Biochemist: The target is the transcription antitermination protein NusB from Pseudomonadota, with this sequence: MAKFVSEKIRKKSGARLAAVQAAYMAAFSGLSVDEVVEDFLKGEIGRYAIEEDGLSGEHLVELEEMDKPYFEKIVRGVHANKESLEKSLRLHLKDGSAYDHMNATMQALLLCAMYELAYTTDVDAKIIIQEYVDLAYAFFMKNEPKMINALLDQIAKDVRI

The starting minibinder is: MLTVEDIRELLENPTAENFERIVRKYTSKSPAVVRRLARRLRLAFEKLERPPSFSAEKAARYFSGPPDIEAAILALAGPRR

Modelled complex:
């Protein structure tokens, strides 16, 4: 029998997706973190996913409402702690400069994951890792999700018990 | 990366051909990659449903700041299901 995911869990998963997108935009766009967060909270951006129908092609589907407080916590937490999160990520890489050469969307994903592992201690590290690996599969087509999984496992061992 | 002029042109004439042409300005990848990126960019533009909330200048700020066009398209188009 397949397990059903609660609305509460789905809303947090949606918040993590939106947080990755918003963290990217706040880091690299000409918009302030306040403007980016407001655009997401108003539904101006981040409301849609791409669904491919083999017959009709790609189209937009509307996402469920996200957990807005959870979204805002991640985005603002990443923004406020960006330097220390990046420092920690670099220390967990074989070559710390590899972080700076990563796709910027992957950088944003890792920052959000690192933030939650370090600061959201009431959530099991395995849950956080699985959520961000699932996001990596939604964003990336090659071996990125496997690398992200291995890196986050390693980080969790250092940041959690 | 994408300029305000690029954004205005894509908003005024949002054909698959125009999206491909603009994406080619910013990547040397294969034509197949360009077509894929252009389709995703077109979908990202469809998400911008509320002018004037997303003027060409605001849209350019979302697209022009990123270090590369591929990352911008991934972030703005969002996930695939």
């Amino acid at each position: 029998m397949a397990k059903f995911v609660s609305e509460k869990i789905r809303k947090k998963s949606g918040a993590r997706l939106a947080a990755v997108q918003a963290a990217y935009m706040a880091a690299f766009s000409g918009l302030s973190v306040d403007e980016v967060v407001e655009d997401f909270l108003k539904g101006e951006i981040g409301r849609y996913a791409i669904e491919e129908d083999g017959l009709s092609g790609e189209h937009l589907v509307e996402l469920e409402e996200m957990d807005k407080p959870y979204f805002e916590k991640i985005v603002r937490g990443v923004h406020a702690n960006k330097e220390s999160l990046e420092k920690s990520l670099r220390l967990h890489l074989k070559d710390g400069s590899a972080y700076d050469h990563m796709n910027a969307t992957m950088q944003a994903l890792l920052l959000c994951a690192m933030y939650e592992l370090a600061y959201t201690t009431d959530v099991d590290a395995k849950i956080i890792i699985q959520e961000y690996v699932d996001l990596a599969y939604a964003f990336f087509m090659k071996n990125e999700p496997k690398m992200i999984n291995a890196l986050l496992d390693q980080i969790a061992k250092d940041v959690r018990i | 990366m994408l300029t305000v002029e690029d954004i205005r042109e894509l908003l005024e004439n949002p054909t698959a051909e125009n999206f491909e042409r603009i994406v080619r300005k910013y990547t040397s990848k294969s034509p197949a990659v360009v077509r894929r990126l252009a389709r995703r960019l077109r979908l990202a533009f469809e998400k911008l449903e509320r002018p004037p909330s997303f003027s060409a200048e605001k849209a350019a700020r979302y697209f022009s700041g990123p270090p590369d066009i591929e990352a911008a398209i991934l972030a703005l188009a969002g996930p695939r299901r």

Structural biologist: All structures and binding effects here are computed estimates, and none has been checked by experiment.

Biochemist: The first step changes the binder's leucine 43 to valine, alanine 77 to valine and proline 79 to valine. What happens?

Structural biologist: Leu43, in helix 3, rests on target Ile50, Glu58 and Leu60. Ala77, in helix 5, grazes target Tyr48 and Ile50, while Pro79, in the tail, meets target Leu17, Ala138 and the Ile50 backbone. The variant is predicted to bind better and becomes the incumbent, the design that further edits build on.

Val43 contacts target Ile50, His59 and Leu60, and Val79 meets target Ala138 and Phe139. Val77 settles against target Tyr48, Ile50 and Leu60, with a backbone hydrogen bond to Gln21. Fuller hydrophobic packing may explain the gain, though no single edit can be credited.

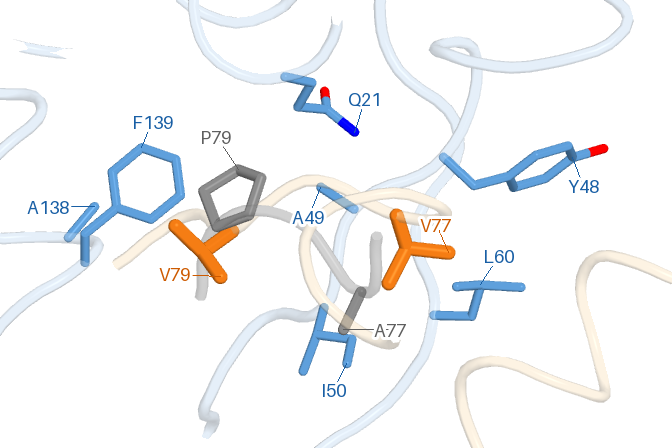
Proline 79 to valine and alanine 77 to valine, with old side chains gray, new ones orange, and target residues including Gln21, Ile50 and Phe139 blue. Only one of the repeated predictions is pictured each time, with dashes for its possible hydrogen bonds; only those that persist from model to model count as bonds in the text.

Biochemist: What about lysine 58 to alanine?

Structural biologist: Binder Lys58, in helix 4, forms salt bridges with target Asp39 and Glu44. The edit is a large predicted loss, and no reliable bound arrangement emerges. That acidic patch probably needs a positive partner.

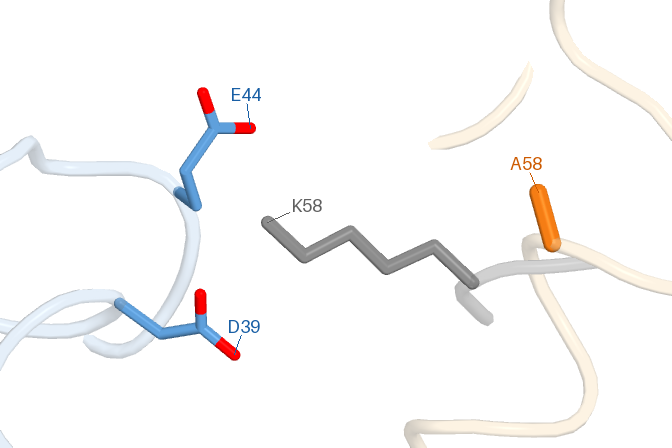
Lysine 58 to alanine, beside target Asp39 and Glu44.

Biochemist: And arginine 61 to glutamine, in the same helix?

Structural biologist: Arg61 lies against target Leu31 and pairs with Glu35. The modelled interface deteriorates sharply. Glutamine keeps the Leu31 contact but cannot form the salt bridge, which suggests that the charge matters, although contacts also shift elsewhere.

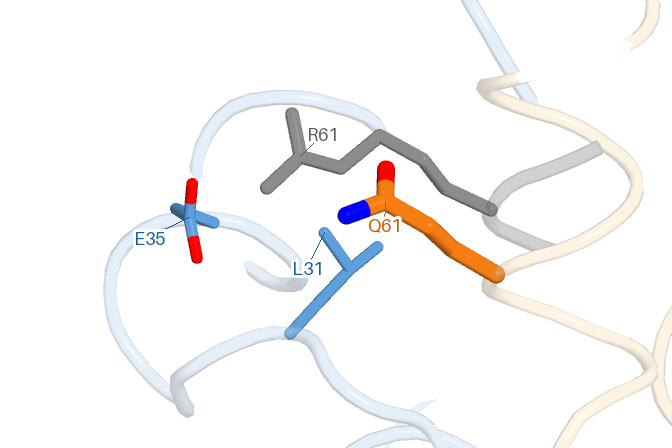
Arginine 61 to glutamine, with target Leu31 and Glu35.

Biochemist: How does arginine 81 to aspartate fare?

Structural biologist: Arg81 ends the binder's tail, leaning on target Tyr137 and Ala138. The edit is computed to be strongly unfavorable. Asp81 only brushes target Glu51, so a short acidic side chain may both give up packing and meet repulsion.

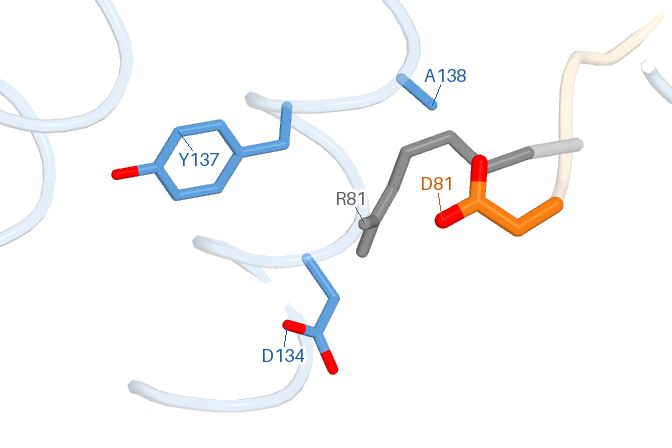
Arginine 81 to aspartate, near target Asp134, Tyr137 and Ala138.

Biochemist: The next step changes leucine 76 to phenylalanine. What follows?

Structural biologist: Leu76, in binder helix 5, makes only glancing contact with target Gln21 and Ile45. The edit is predicted to be helpful and joins the incumbent. Phe76 packs against target Ile45, plausibly because the ring fills space that leucine leaves open. Elsewhere, some contacts come and others go, with binder Arg40 regaining target Ile50.

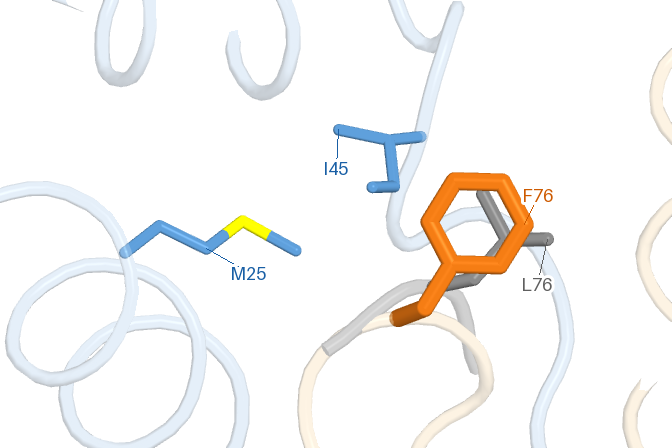
Leucine 76 to phenylalanine, with target Met25 and Ile45.

Biochemist: What about arginine 39 to histidine, tyrosine 62 to leucine and phenylalanine 76 to methionine together?

Structural biologist: Arg39, in helix 3, pairs with target Glu58. Tyr62, in helix 4, covers target Met25, Leu31 and Ile45 and hydrogen-bonds to Asp39, while binder Phe76 shares that Ile45. This variant is predicted to bind much worse.

His39 loses the salt bridge, Leu62 keeps only target Met25 and Leu31, and Met76 makes faint contacts. Uncovering target Ile45 and losing the polar links could both contribute, but their effects cannot be separated.

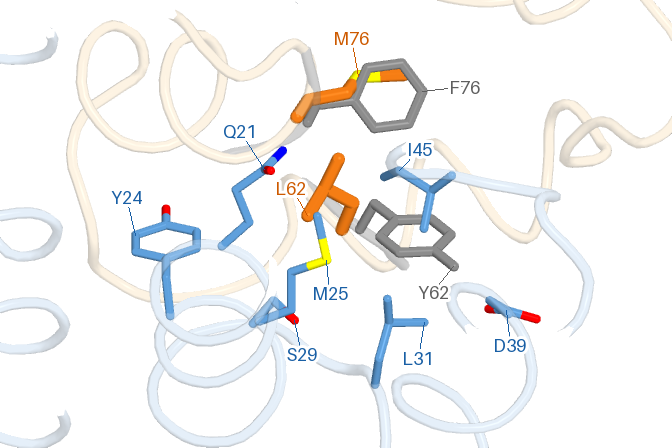
Tyrosine 62 to leucine and phenylalanine 76 to methionine, among target Met25, Leu31, Asp39 and Ile45.

Biochemist: And lysine 47 to glutamate, lysine 58 to valine and leucine 74 to arginine?

Structural biologist: Lys47, in helix 3, lies along target Tyr48 and Leu60. Lys58 pairs with target Asp39, and Leu74, in helix 5, touches target Phe139. The predicted loss is large, leaving no dependable placement for the binder. Removing the Lys58 charge might suffice, given the alanine result, so this says little about the other two edits.

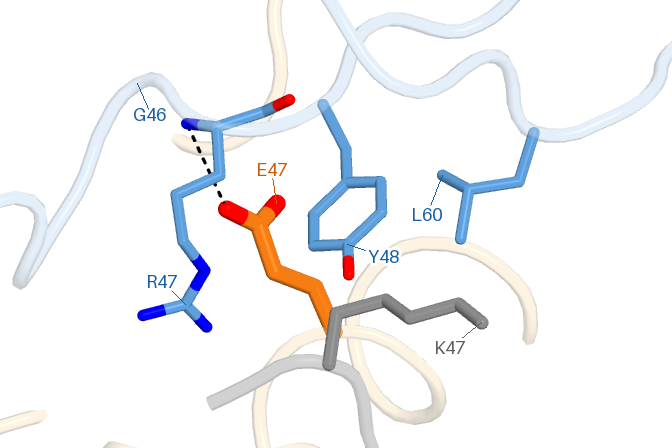
Lysine 47 to glutamate, near target Arg47, Tyr48 and Leu60.

Biochemist: What does glycine 78 to phenylalanine do?

Structural biologist: Gly78, just past helix 5, makes a main-chain hydrogen bond with the backbone of target Ile50. The edit is predicted to be very harmful. Phe78 keeps that bond and reaches target Leu17, Ala49, Ala138 and Phe139, but binder Val79 loses the latter two. The ring may displace its neighbor, or the tail may need glycine's flexibility.

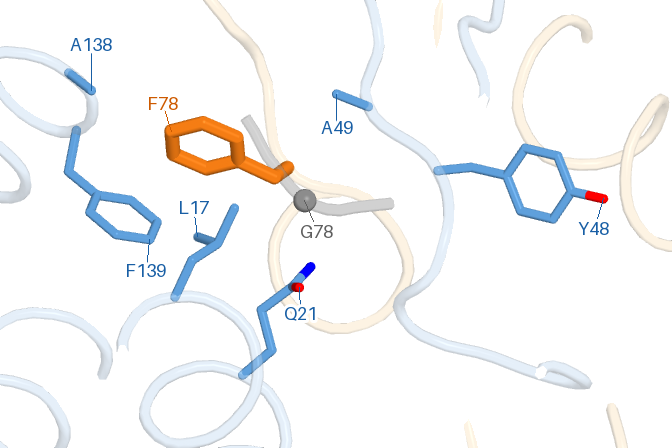
Glycine 78 to phenylalanine, among target Leu17, Ala49, Ala138 and Phe139.

Biochemist: How about alanine 71 to serine?

Structural biologist: Ala71, in helix 5, sits against target Tyr24. The edit is predicted to be harmless but no real gain, so the incumbent keeps alanine. Serine holds that contact and adds hydrogen bonds to target Asn103 and Thr105. These may only repay the cost of taking its hydroxyl out of water.

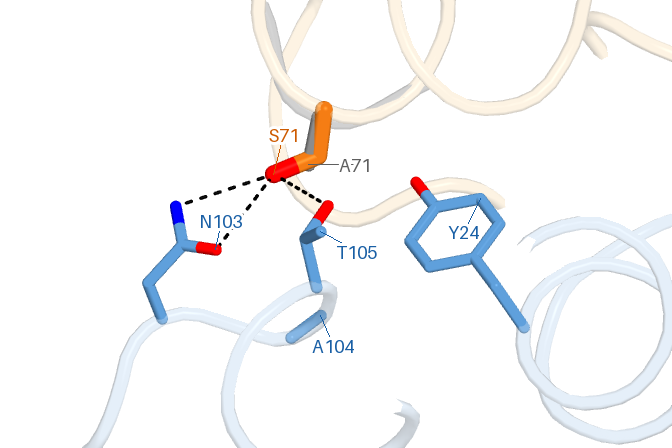
Alanine 71 to serine, with target Tyr24, Asn103 and Thr105.

Biochemist: And arginine 36 to glutamine?

Structural biologist: Arg36, in helix 3, just reaches target Glu58. Predicted binding is essentially unchanged, and the incumbent stays. Gln36 has no persistent contact with the target, consistent with a peripheral position that contributes little.

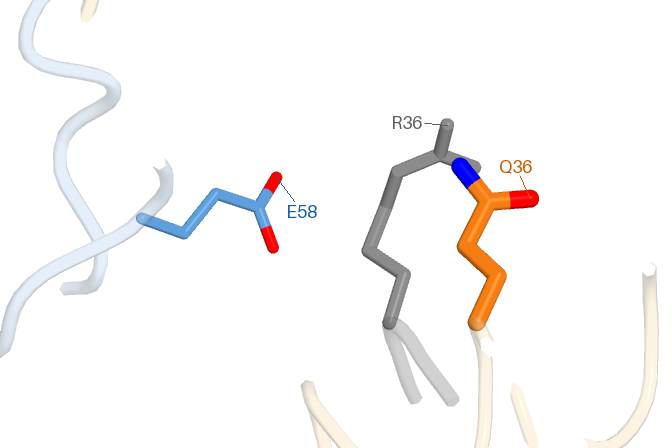
Arginine 36 to glutamine, with target Glu58.

Biochemist: This step combines arginine 40 to serine, lysine 58 to arginine and arginine 80 to lysine. How does it fare?

Structural biologist: Arg40, in helix 3, touches target Ile50 and pairs with Glu58, while binder Lys58 pairs with target Asp39. Arg80, in the tail, bonds to the backbone of target Ile50, pairs with Glu51 and rests on Val61 and Leu63. The combination is computed to be highly unfavorable.

Ser40 hydrogen-bonds to target Glu58 and Arg58 retains the salt bridge, but Lys80 merely skims target Ile50 and Glu52. Binder Arg61 also loses its salt bridge. A loosened tail is one plausible cause, though no edit is isolated.

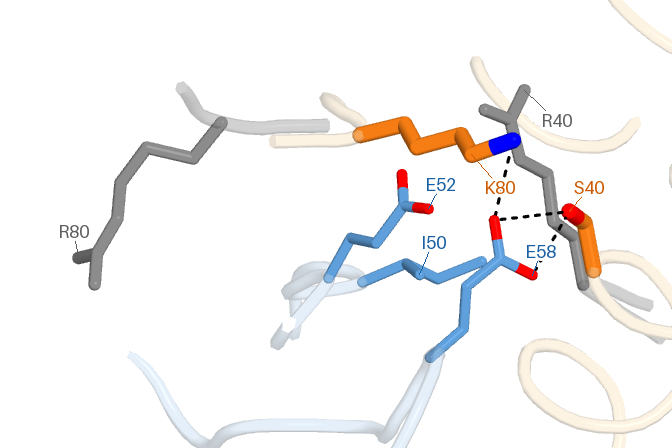
Arginine 80 to lysine and arginine 40 to serine near target Ile50, Glu52 and Glu58, with the old binder laid onto the new pose.

Biochemist: What comes of leucine 74 to valine?

Structural biologist: Binder Leu74 contacts target Phe139. The edit is computed to be neutral and is not carried forward. Valine reaches the same ring, so a smaller hydrophobic side chain seems sufficient.

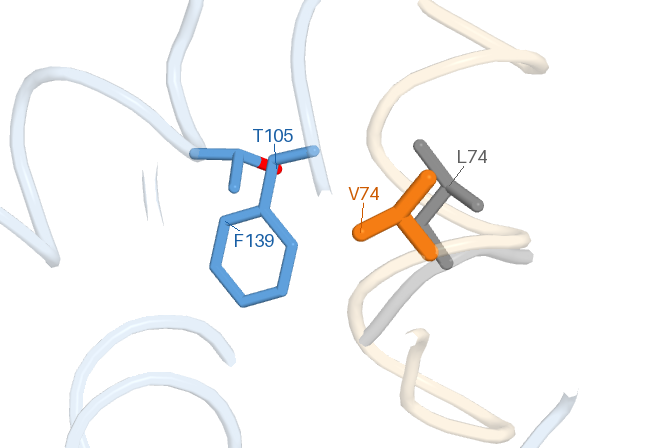
Leucine 74 to valine, beside target Thr105 and Phe139.

Biochemist: What about proline 66 to asparagine, leucine 74 to glycine and phenylalanine 76 to tyrosine?

Structural biologist: Pro66, in the loop before helix 5, rests on target Phe28, while Leu74 and Phe76 meet target Phe139 and Ile45 respectively. The variant is predicted to bind far worse. With no convincing complex, there are no new contacts to interpret. Each edit removes nonpolar surface or adds polarity, and glycine might also loosen the helix.

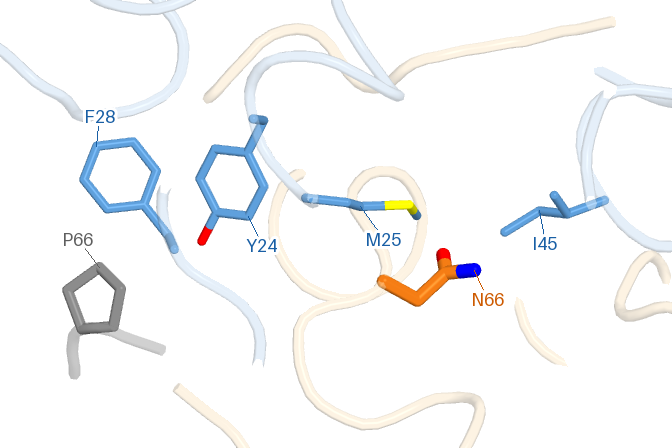
Proline 66 to asparagine near target Tyr24, Met25 and Phe28, with the variant laid onto the earlier design's pose.

Biochemist: And valine 77 to leucine?

Structural biologist: Binder Val77 sits on target Ile50. This is a predicted loss, so valine stays. Leucine touches the same residue, and the contacts do not explain the difference.

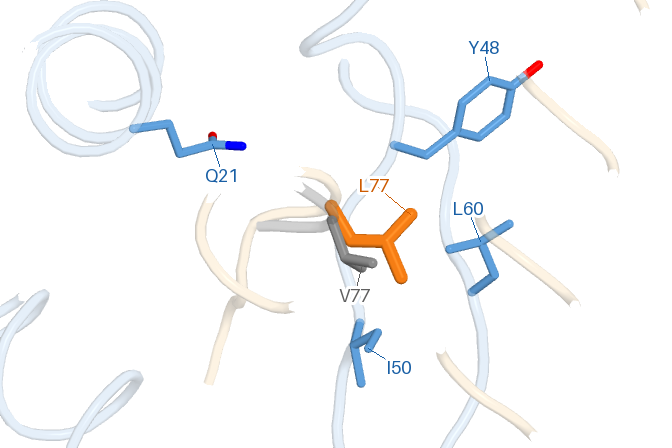
Valine 77 to leucine, with target Gln21, Tyr48, Ile50 and Leu60.

Biochemist: How do proline 66 to phenylalanine, aspartate 68 to asparagine and alanine 71 to tyrosine work out?

Structural biologist: Pro66 meets target Phe28, Asp68 in the same binder loop hydrogen-bonds to target Asn103, and Ala71 touches target Tyr24. The modelled interface deteriorates greatly. Phe66 moves onto target Tyr24, Asn68 makes no lasting contact, and Tyr71 only grazes target Asn103. The two rings may be too bulky here, though the lost hydrogen bond could also matter.

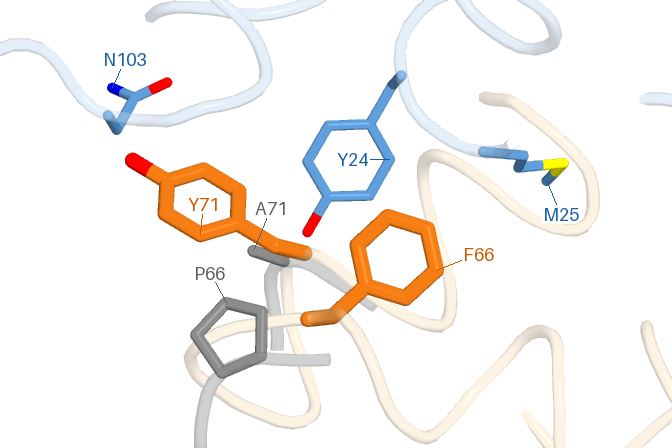
Proline 66 to phenylalanine and alanine 71 to tyrosine near target Tyr24, Met25 and Asn103, with the old binder laid onto the new pose.

Biochemist: What does alanine 71 to glycine do?

Structural biologist: Binder Ala71 still rests against target Tyr24. The edit is a large predicted gain and enters the incumbent. Gly71 only lightly touches target Tyr24 and Thr105, but binder Pro67 now meets target Phe28 and Ala104, and binder Pro52 meets target Gly43.

Removing the methyl group may let the neighboring loop settle closer. That would fit the tyrosine variant's result, and serine's too if its hydrogen bonds offset its size.

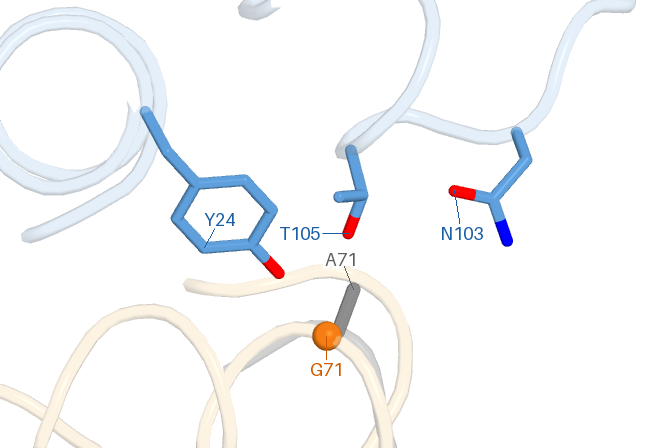
Alanine 71 to glycine, with target Tyr24, Asn103 and Thr105.

Biochemist: And valine 77 to proline?

Structural biologist: Val77 contacts target Ile50 from the end of binder helix 5. The edit is predicted to be severely harmful, and the binder finds no trustworthy position. Proline lacks an amide hydrogen and restricts the backbone, so it may distort the helix end and misdirect the tail.

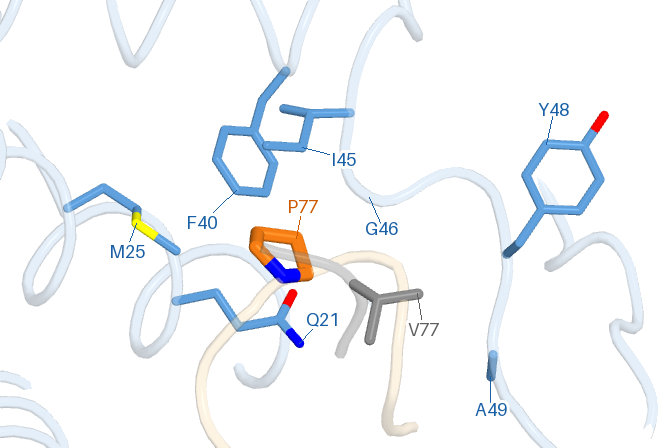
Valine 77 to proline, near target Gln21, Met25, Ile45 and Tyr48.

Biochemist: Which design is best overall?

Structural biologist: The incumbent with Val43, Gly71, Phe76, Val77 and Val79, which is predicted to bind far better than the start and has a confidently modelled interface. Its sequence is: MLTVEDIRELLENPTAENFERIVRKYTSKSPAVVRRLARRLRVAFEKLERPPSFSAEKAARYFSGPPDIEGAILAFVGVRR

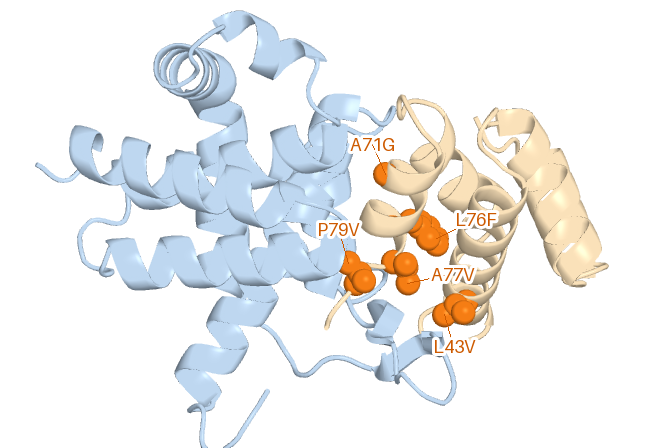
The whole final complex, with the target pale blue, the binder pale orange and side chains that differ from the start as orange spheres.

Biochemist: So what does this target want from a binder?

Structural biologist: The predictions favor positive charges at binder positions 58 and 61, facing target Asp39, Glu44 and Glu35. Beside them, they favor aromatic cover for target Ile45, from binder Phe76 and probably Tyr62. Valine suits binder position 77, against target Ile50, and either leucine or valine serves at 74, against target Phe139. Binder Val43 and Val79 also supply hydrophobic packing, though they are supported only as part of a group.

Glycine is preferred at binder positions 71 and 78. In the favored tail, Gly78 and Arg80 bond to the backbone of target Ile50, Arg80 pairs with target Glu51, and Arg81 lies on target Tyr137.

On the binder, the predictions argue against neutralizing 58 or 61, an acid at 81, leucine or proline at 77, and a bulky ring at 78 or, less certainly, at 66 and 71.